# Designing a minibinder against leucine-responsive regulatory protein

The target is leucine-responsive regulatory protein: MLDATDRRILKVLQQDGRITNTDLAERVHLSATATAERMKRLVREGYIEHFSASLNPKMVDRGLLVFVEIRLDRTSPEIFDAFKIAVERSTDIMECHMVAGGFDYLMKSRVKDMEAYRAFLSDVVLALPGVRETHTYAVMEEIKDTHILPV

The starting binder is: GKIIIEESVKAEPKTKNPEILKMGEKALKALKEVIEDAKKKGRKRVNFTVPVGTEDDYYIVTANLEVKKN

Predicted structure:
Amino acid sequence: MLDATDRRILKVLQQDGRITNTDLAERVHLSATATAERMKRLVREGYIEHFSASLNPKMVDRGLLVFVEIRLDRTSPEIFDAFKIAVERSTDIMECHMVAGGFDYLMKSRVKDMEAYRAFLSDVVLALPGVRETHTYAVMEEIKDTHILPV
Amino acid sequence: GKIIIEESVKAEPKTKNPEILKMGEKALKALKEVIEDAKKKGRKRVNFTVPVGTEDDYYIVTANLEVKKN
């Protein structure tokens, strides 16, 4: 169960995952020992999954964000499991979700530009089992994209 | 039996916005190349759509491939 102090710890960590235990304890008004014990519990109980760096996509040549709606050819029930496995193995696909709607999956990727998008379609998407239709939204402006959860 | 290849790449520019036009032209070039790749890879039925812009100010590119045996 999350109490108010746990929630304050999580809020701070989502903004600064490299904060020292001493600075975190000061920010949430606990001793260093109490803070460390809460942190250990939050990780152990799965509230914190991992720590990672957040990268600037343009600085690593991934400045074009695309979303792809996908419909599979439904001639074989095995196609859906094969599709999932292939998606899970691809490093170029950042997200893929089965959705309730007019298509089967919503996929997210970041590529360098439209030339790289062409290669992504040819080498990654067309290699996926059963892809019949795609509908791509090339993002013209990213107004907000965050992984921070309100707690 | 006879093999019939039905393919099309269609552009529908309805915009004067130069940023949308530029992205749409790049999407058109991309989808022309993707359709050729799909044919080379033996795909029988695929469709790709790239809408650029907004509801009233857009450039939409659609590519379709269907290979039938008559």
């Amino acid at each position: 169960m999350l109490d108010a102090t746990d929630r304050r710890i999580l809020k701070v960590l989502q903004q600064d995952g490299r904060i020292t235990n001493t600075d975190l304890a000061e920010r949430v008004h606990l001793s260093a020992t109490a803070t460390a014990e809460r942190m250990k519990r939050l990780v152990r109980e799965g509230y914190i999954e991992h720590f990672s760096a957040s990268l600037n996509p343009k600085m690593v040549d991934r400045g074009l964000l695309v979303f792809v709606e996908i419909r599979l050819d439904r001639t074989s029930p095995e196609i859906f499991d094969a599709f999932k496995i292939a998606v899970e193995r691809s490093t170029d696909i950042m997200e893929c979700h089965m959705v309730a709607g007019g298509f089967d999956y919503l996929m997210k990727s970041r590529v360098k530009d439209m030339e790289a998008y062409r290669a992504f379609l040819s080498d990654v998407v067309l290699a996926l089992p059963g892809v019949r239709e795609t509908h791509t939204y090339a993002v013209m402006e990213e107004i907000k994209d965050t992984h921070i959860l309100p707690v | 039996g006879k093999i019939i290849i039905e393919e099309s790449v269609k552009a529908e520019p309805k915009t004067k916005n130069p940023e949308i036009l530029k992205m749409g032209e790049k999407a058109l070039k991309a989808l022309k190349e993707v359709i050729e790749d799909a044919k080379k890879k033996g795909r029988k039925r695929v469709n790709f759509t790239v809408p650029v812009g907004t509801e009233d100010d857009y450039y939409i590119v659609t590519a379709n491939l269907e290979v039938k045996k008559n």

Every structure and binding outcome here is a computational estimate, and none has been measured.

## The helix face and the pairing strand

First comes K26E, and the predicted call is no real change in binding. Lys26, on the binder's first helix, rests against the target's Met114, and glutamate does the same, although binder Asp37 stops packing against target Ser122. The contact at position 26 probably relies on the side chain's carbon stem more than its charge. The starting design remains the reference, the design each variant is built from and compared with until one improves on it.

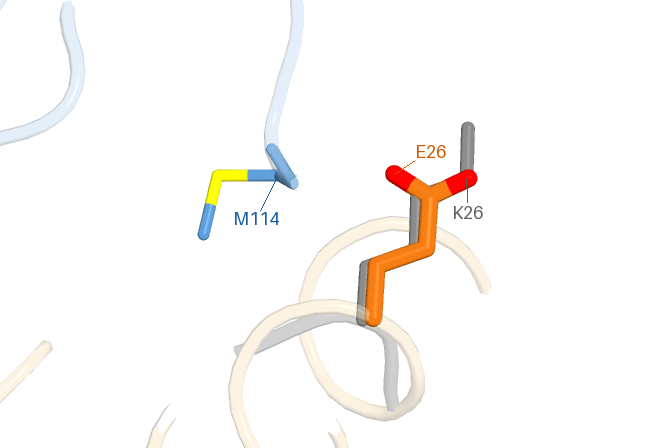
K26E beside the target's Met114, with the old side chain in gray, the new one in orange and the target in blue. Each close-up shows one of several predicted models, with close polar atoms joined by dashes; the text follows the consensus of the predictions, so the two can differ.

Should T49Q be adopted, the target is expected to be held more weakly. Thr49 sits in the binder's second strand, where its backbone hydrogen-bonds to the target's Thr134 and Thr136 and its side chain meets His135. With glutamine, no reliable bound arrangement emerges. Threonine branches close to the backbone and favors extended strands, so losing it may unsettle the pairing. Thr49 stays.

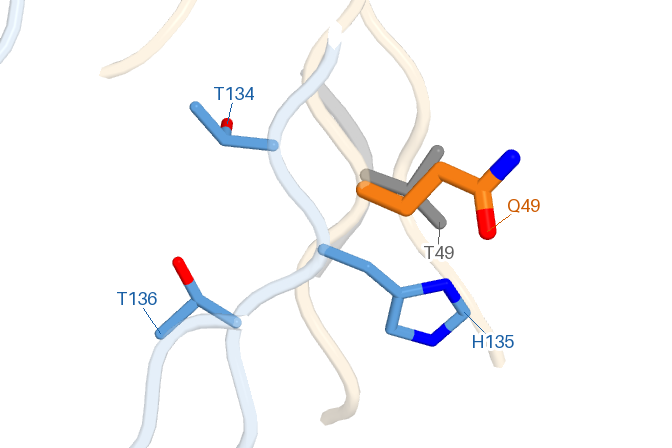
T49Q laid onto the reference's pose, with the target's Thr134, His135 and Thr136.

As I read the prediction, N47M is a non-event for binding. On the same binder strand, Asn47 forms backbone hydrogen bonds with the target's Arg132 and Thr134 and lies against Glu133. Methionine preserves all of this, plausibly because those bonds need no particular side chain. The replacement is not kept.

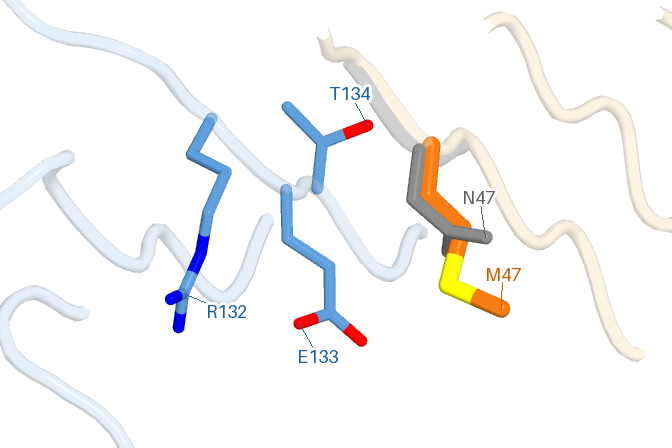
N47M with the target's Arg132, Glu133 and Thr134.

## Where the strand faces the target's helix

Once V50P is adopted, the binder is predicted to hold the target more loosely. Val50, also in the second strand, leans on the target's Tyr117, whereas the proline variant cannot be placed with confidence. Proline lacks a backbone amide hydrogen and restricts the chain's shape, so it likely distorts the strand. Val50 is retained.

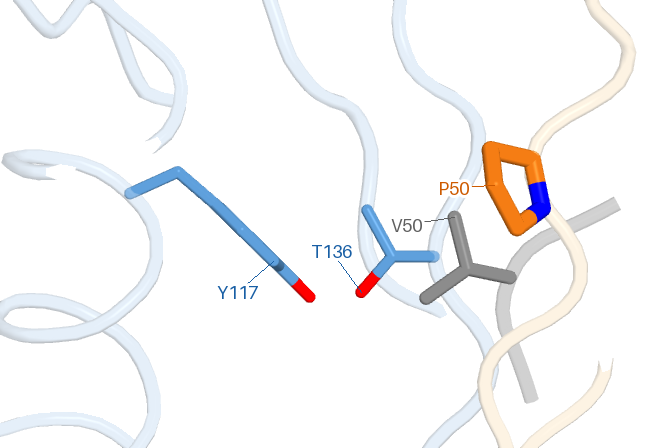
V50P near the target's Tyr117 and Thr136.

If the binder takes on F48Y, its modelled engagement with the target will likely be impaired. Phe48 reaches from the second strand to the target's Leu121, Leu126 and Thr134. Tyrosine adds only a hydroxyl, yet the complex becomes uncertain. A reasonable inference is that this largely greasy patch is a poor home for a polar group, and the variant is dropped.

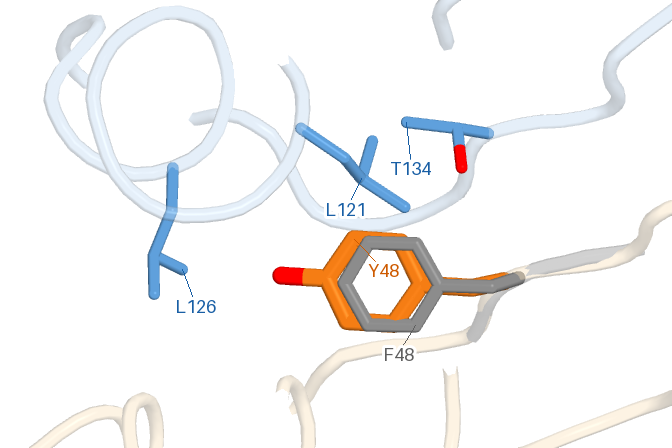
F48Y with the target's Leu121, Leu126 and Thr134.

The F48H variant looks, by prediction, like a worse binder than the reference. Histidine keeps a flat ring where Phe48 meets the target's leucines, but it yields no convincing docked structure. Its ring nitrogens may have to shed water without finding hydrogen-bond partners in return. It too is set aside.

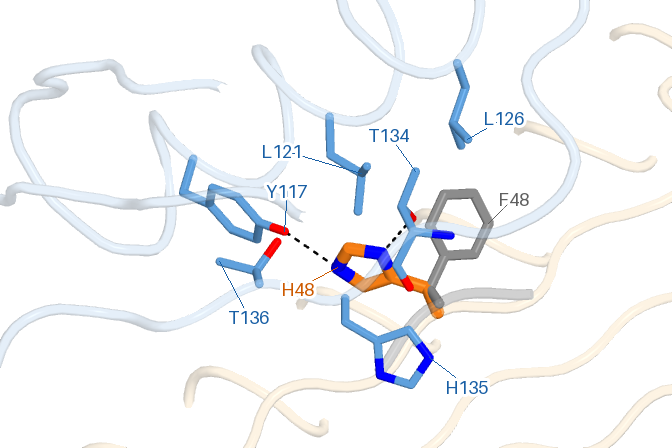
F48H among target residues including Tyr117, Leu121, Leu126 and Thr134.

## The binder's helix and neighboring strands

Next is E33D, for which the predicted call is unchanged binding. Glu33 on the binder's helix lies against the target's Arg118 and forms a salt bridge with it. Aspartate is one carbon shorter but keeps both interactions, so either acid appears able to reach. The reference keeps Glu33.

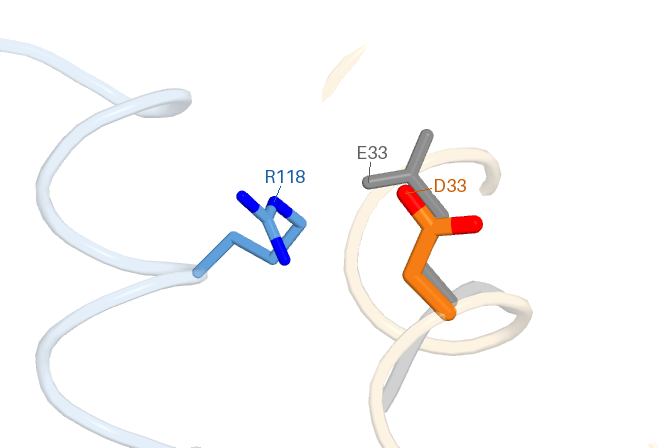
E33D beside the target's Arg118.

Should M23R be adopted, the computed hold on the target will weaken. Met23 on the binder's helix nestles against the target's Met114, a pairing of flexible, nonpolar side chains. Arginine leaves the binding mode unresolved, perhaps because its charge is costly to bury there. Met23 stays.

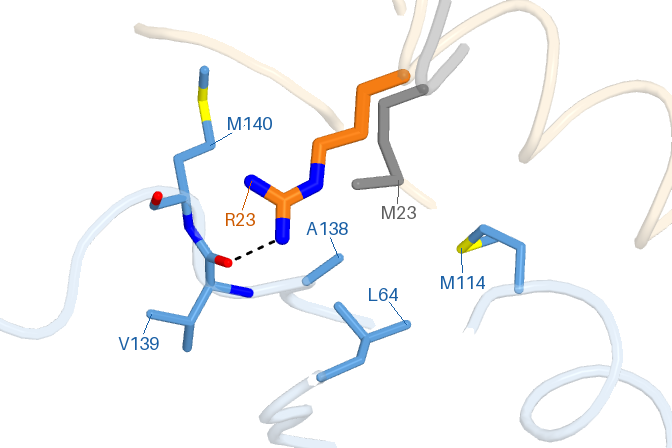
M23R with the target's Leu64, Met114, Ala138, Val139 and Met140.

The way I see it, Y58P is a loss for predicted binding. Tyr58 belongs to the binder's third strand and has no consistent contact with the target, so contacts do not explain why the proline variant lacks a dependable bound structure. Proline may disturb the binder's own sheet, which supports the pairing strand. The replacement is discarded.

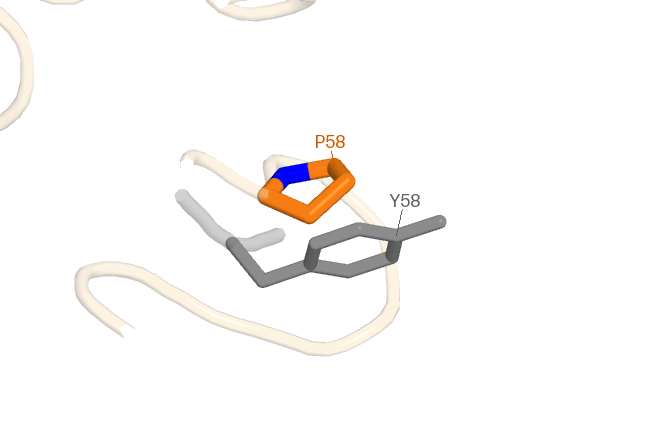
Y58P, with no target residue near enough to be drawn.

With D37E in place, the binder is expected to bind much as before. Asp37 on the binder's helix both touches and hydrogen-bonds to the target's Ser122. Glutamate keeps the touch but loses the bond, while binder Ala38 and Lys41 come to rest against target Leu126. These shifts may offset one another, and the reference is unchanged.

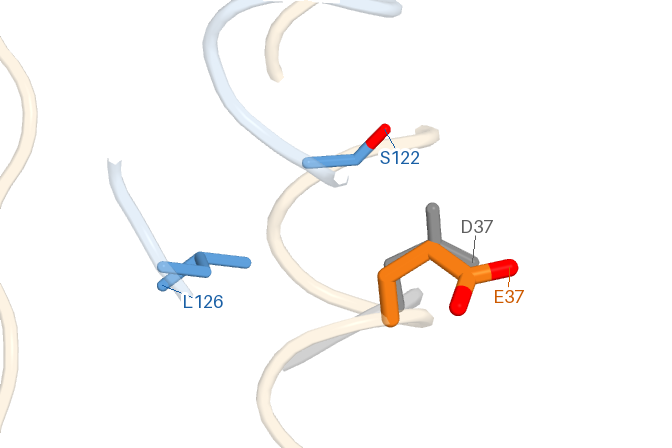
D37E with the target's Ser122 and Leu126.

If the binder takes on N47A, its predicted engagement will likely be preserved. Like asparagine, alanine maintains the strand's backbone bonds to the target's Arg132 and Thr134 and the contact with Glu133. Elsewhere, binder Asp37 no longer packs against target Ser122. Together with N47M, this suggests that the side chain at position 47 matters little. Asn47 remains.

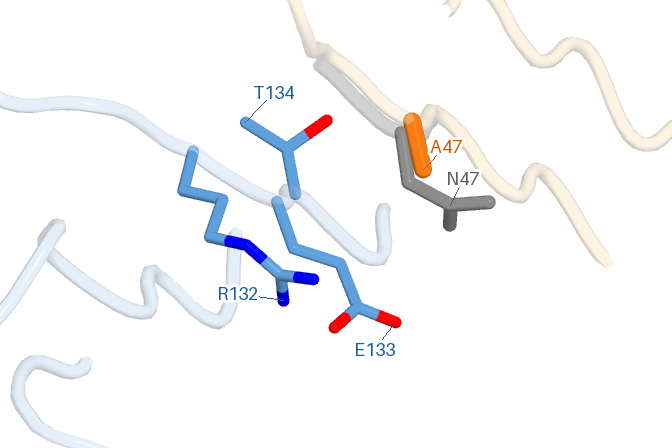
N47A alongside the target's Arg132, Glu133 and Thr134.

## Around the target's Arg118 and Leu121

The A30L variant looks like a weaker binder than the reference when modelled. Ala30, on the binder's helix, sits against the target's Arg118, and with leucine there is no trustworthy placement on the target. Leucine's forked side chain may fit awkwardly between the helices, so alanine is retained.

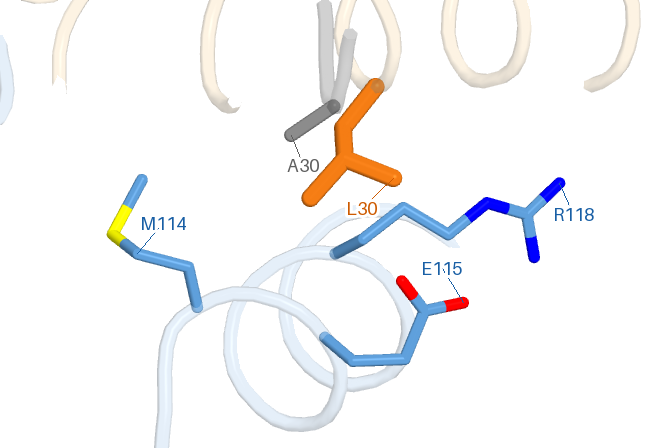
A30L near the target's Met114, Glu115 and Arg118.

For A30Y, the predicted call is binding on a par with the reference. Where alanine meets only the target's Arg118, tyrosine also reaches Met114 and Glu115. Binder Ala38 gains contact with target Leu126, while binder Glu33 stops packing against Arg118. Size alone therefore cannot explain the leucine result, and a flat ring may simply lie along this surface more easily. The broader contact brings no clear benefit, and Ala30 stays.

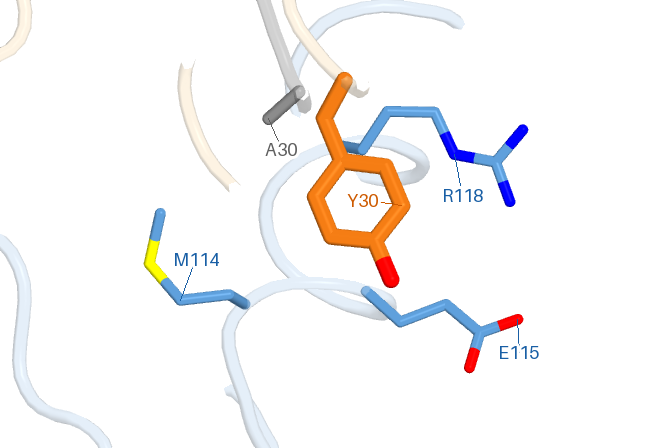
A30Y with the target's Met114, Glu115 and Arg118.

Should F48Q be adopted, the target is predicted to be held less firmly. Glutamine puts a flexible amide where the binder's ring meets the target's Leu121, Leu126 and Thr134, and no well-defined complex results. As with tyrosine and histidine, polarity beside the leucines is a plausible cause. This variant is not carried forward.

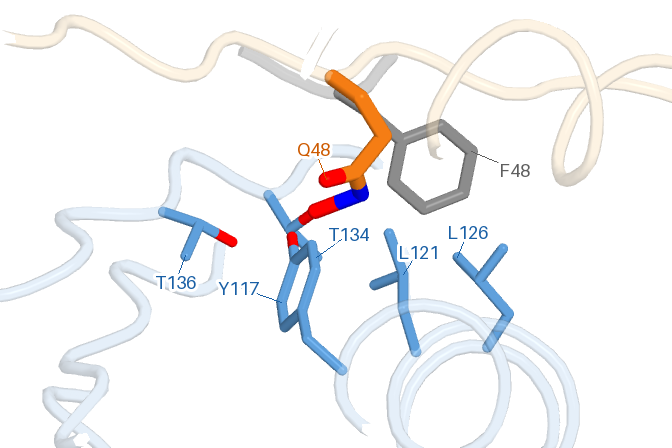
F48Q among the target's Tyr117, Leu121, Leu126, Thr134 and Thr136.

To my eye, E33Y makes little difference to computed binding. Tyrosine at this helix position still lies against the target's Arg118 but gives up the salt bridge, and binder Asp37 loses its packing with target Ser122. The charge pair thus seems dispensable, perhaps because an aromatic ring is also a good neighbor for arginine. Glu33 remains in the reference.

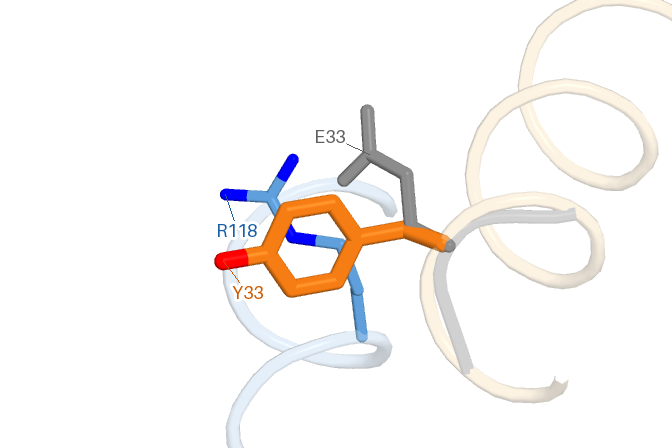
E33Y next to the target's Arg118.

## Along the target's strand

Once P51E is adopted, the binder is predicted to bind the target far more tightly. Pro51, in the second strand, rests against the target's His135 and Tyr137. Glutamate keeps the Tyr137 contact, hydrogen-bonds to His135 and adds backbone hydrogen bonds with the target's Thr136 and Ala138. Binder Ala27 also meets target Met114, while binder Asp37 loses both its bond and its packing with target Ser122.

The likely explanation is that removing proline frees the backbone to extend the strand pairing. The bond to His135 may help too, though this variant cannot separate the two effects. P51E becomes the new reference.

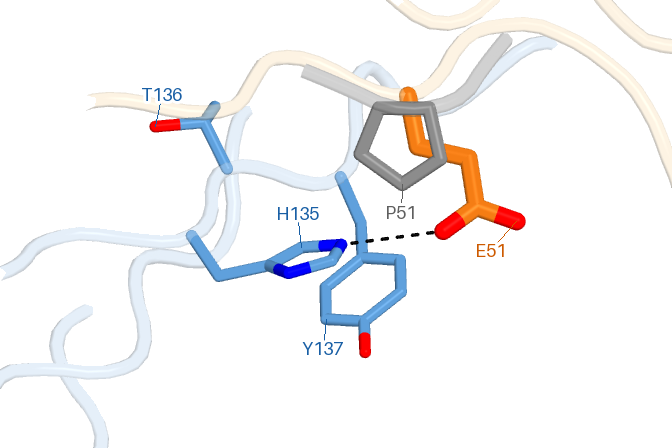
P51E with the target's His135, Thr136 and Tyr137.

If this new reference takes on V50I, its engagement with the target is expected to hold steady. Isoleucine keeps valine's contact with the target's Tyr117 and also reaches Met114, and binder Asp37 regains its bond and packing with target Ser122. Both side chains are nonpolar and branch near the backbone, which probably makes them similarly suited to the strand. Val50 is kept.

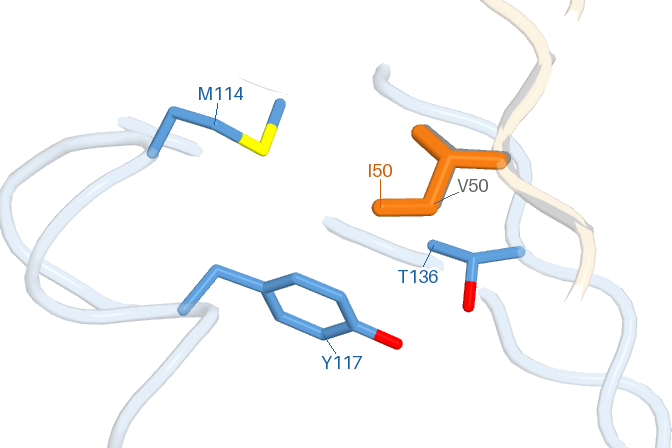
V50I with the target's Met114, Tyr117 and Thr136.

The R45H variant looks like neither a better nor a worse binder than the reference in the prediction. Arg45, in the binder's second strand, touches the target's Arg132, bringing like charges together. Histidine keeps the contact and trades that repulsion for a hydrogen bond. This sounds favorable, so the contacts do not explain the flat result. Arg45 stays.

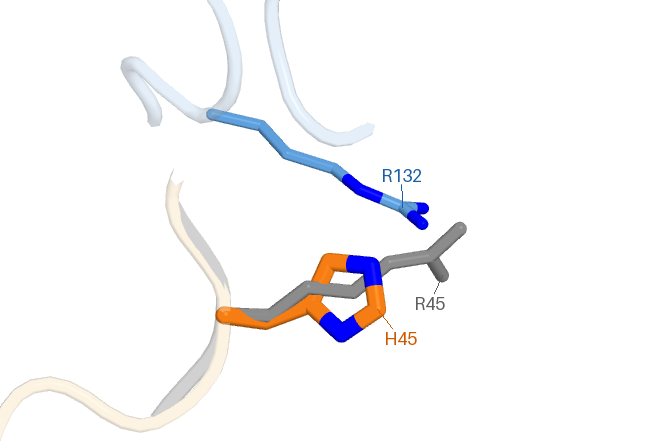
R45H beside the target's Arg132.

For F48A, the predicted call is enhanced binding. Phenylalanine presses against the target's Leu121, Leu126 and Thr134, whereas alanine only grazes Leu121 and Thr134. The binder's Arg43 and Val46 now settle against target Leu126, and Arg43 swaps a hydrogen bond to the backbone of target Val131 for one to that of Ser122. Binder Asn47 loses its backbone bond to target Arg132.

Removing the ring may let neighboring residues close in, without adding a polar group as tyrosine, histidine and glutamine do. Those variants lack P51E, however, so the comparison is imperfect, and alanine's benefit may depend on Glu51. F48A is carried forward.

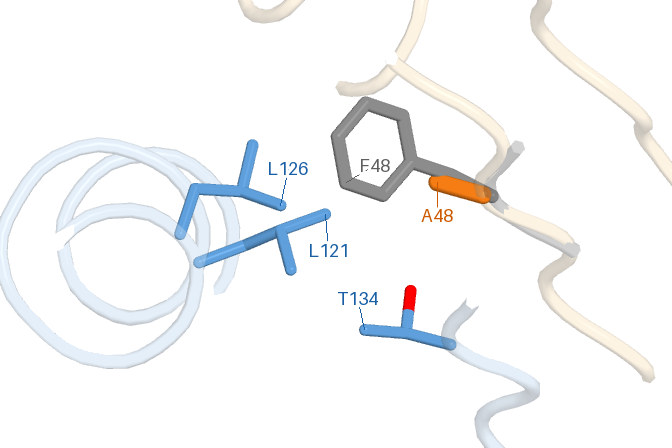
F48A with the target's Leu121, Leu126 and Thr134.

## The interface as a whole

The best design overall is P51E/F48A, which has a confidently modelled interface and is predicted to bind far better than the start. Its sequence is: GKIIIEESVKAEPKTKNPEILKMGEKALKALKEVIEDAKKKGRKRVNATVEVGTEDDYYIVTANLEVKKN

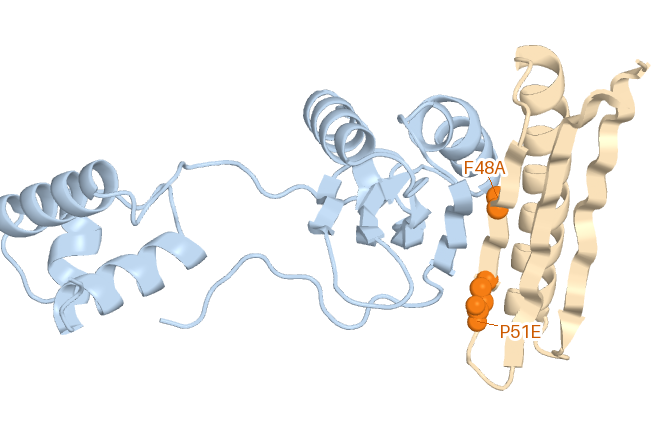
The whole final complex, with the target in pale blue, the binder in pale orange and the P51E/F48A side chains as orange spheres.

Above all, the predictions favor a binder strand that pairs with the target's backbone from Thr134 through Ala138. Binder positions 47, 49 and 51 carry that pairing. Position 47 accepts asparagine, methionine or alanine, position 49 prefers threonine to glutamine, and position 51 does much better with glutamate than with proline. Between them, the predictions favor nonpolar side chains: valine or isoleucine at 50 against the target's Tyr117, and a small alanine at 48, at least alongside Glu51.

On the binder's helix, they favor nonpolar Met23 against the target's Met114. Facing the target's Arg118, alanine or tyrosine serves at 30, and either acid or tyrosine at 33. Binder positions 26 and 37 both tolerate glutamate, with no clear gain.

The replacements to avoid, on these predictions, are proline in the binder's strands at 50, 51 or 58, polar side chains at 48, glutamine at 49, arginine at 23 and leucine at 30. This target appears best served by an uninterrupted pairing strand, with nonpolar side chains beside it that leave the two surfaces room to meet.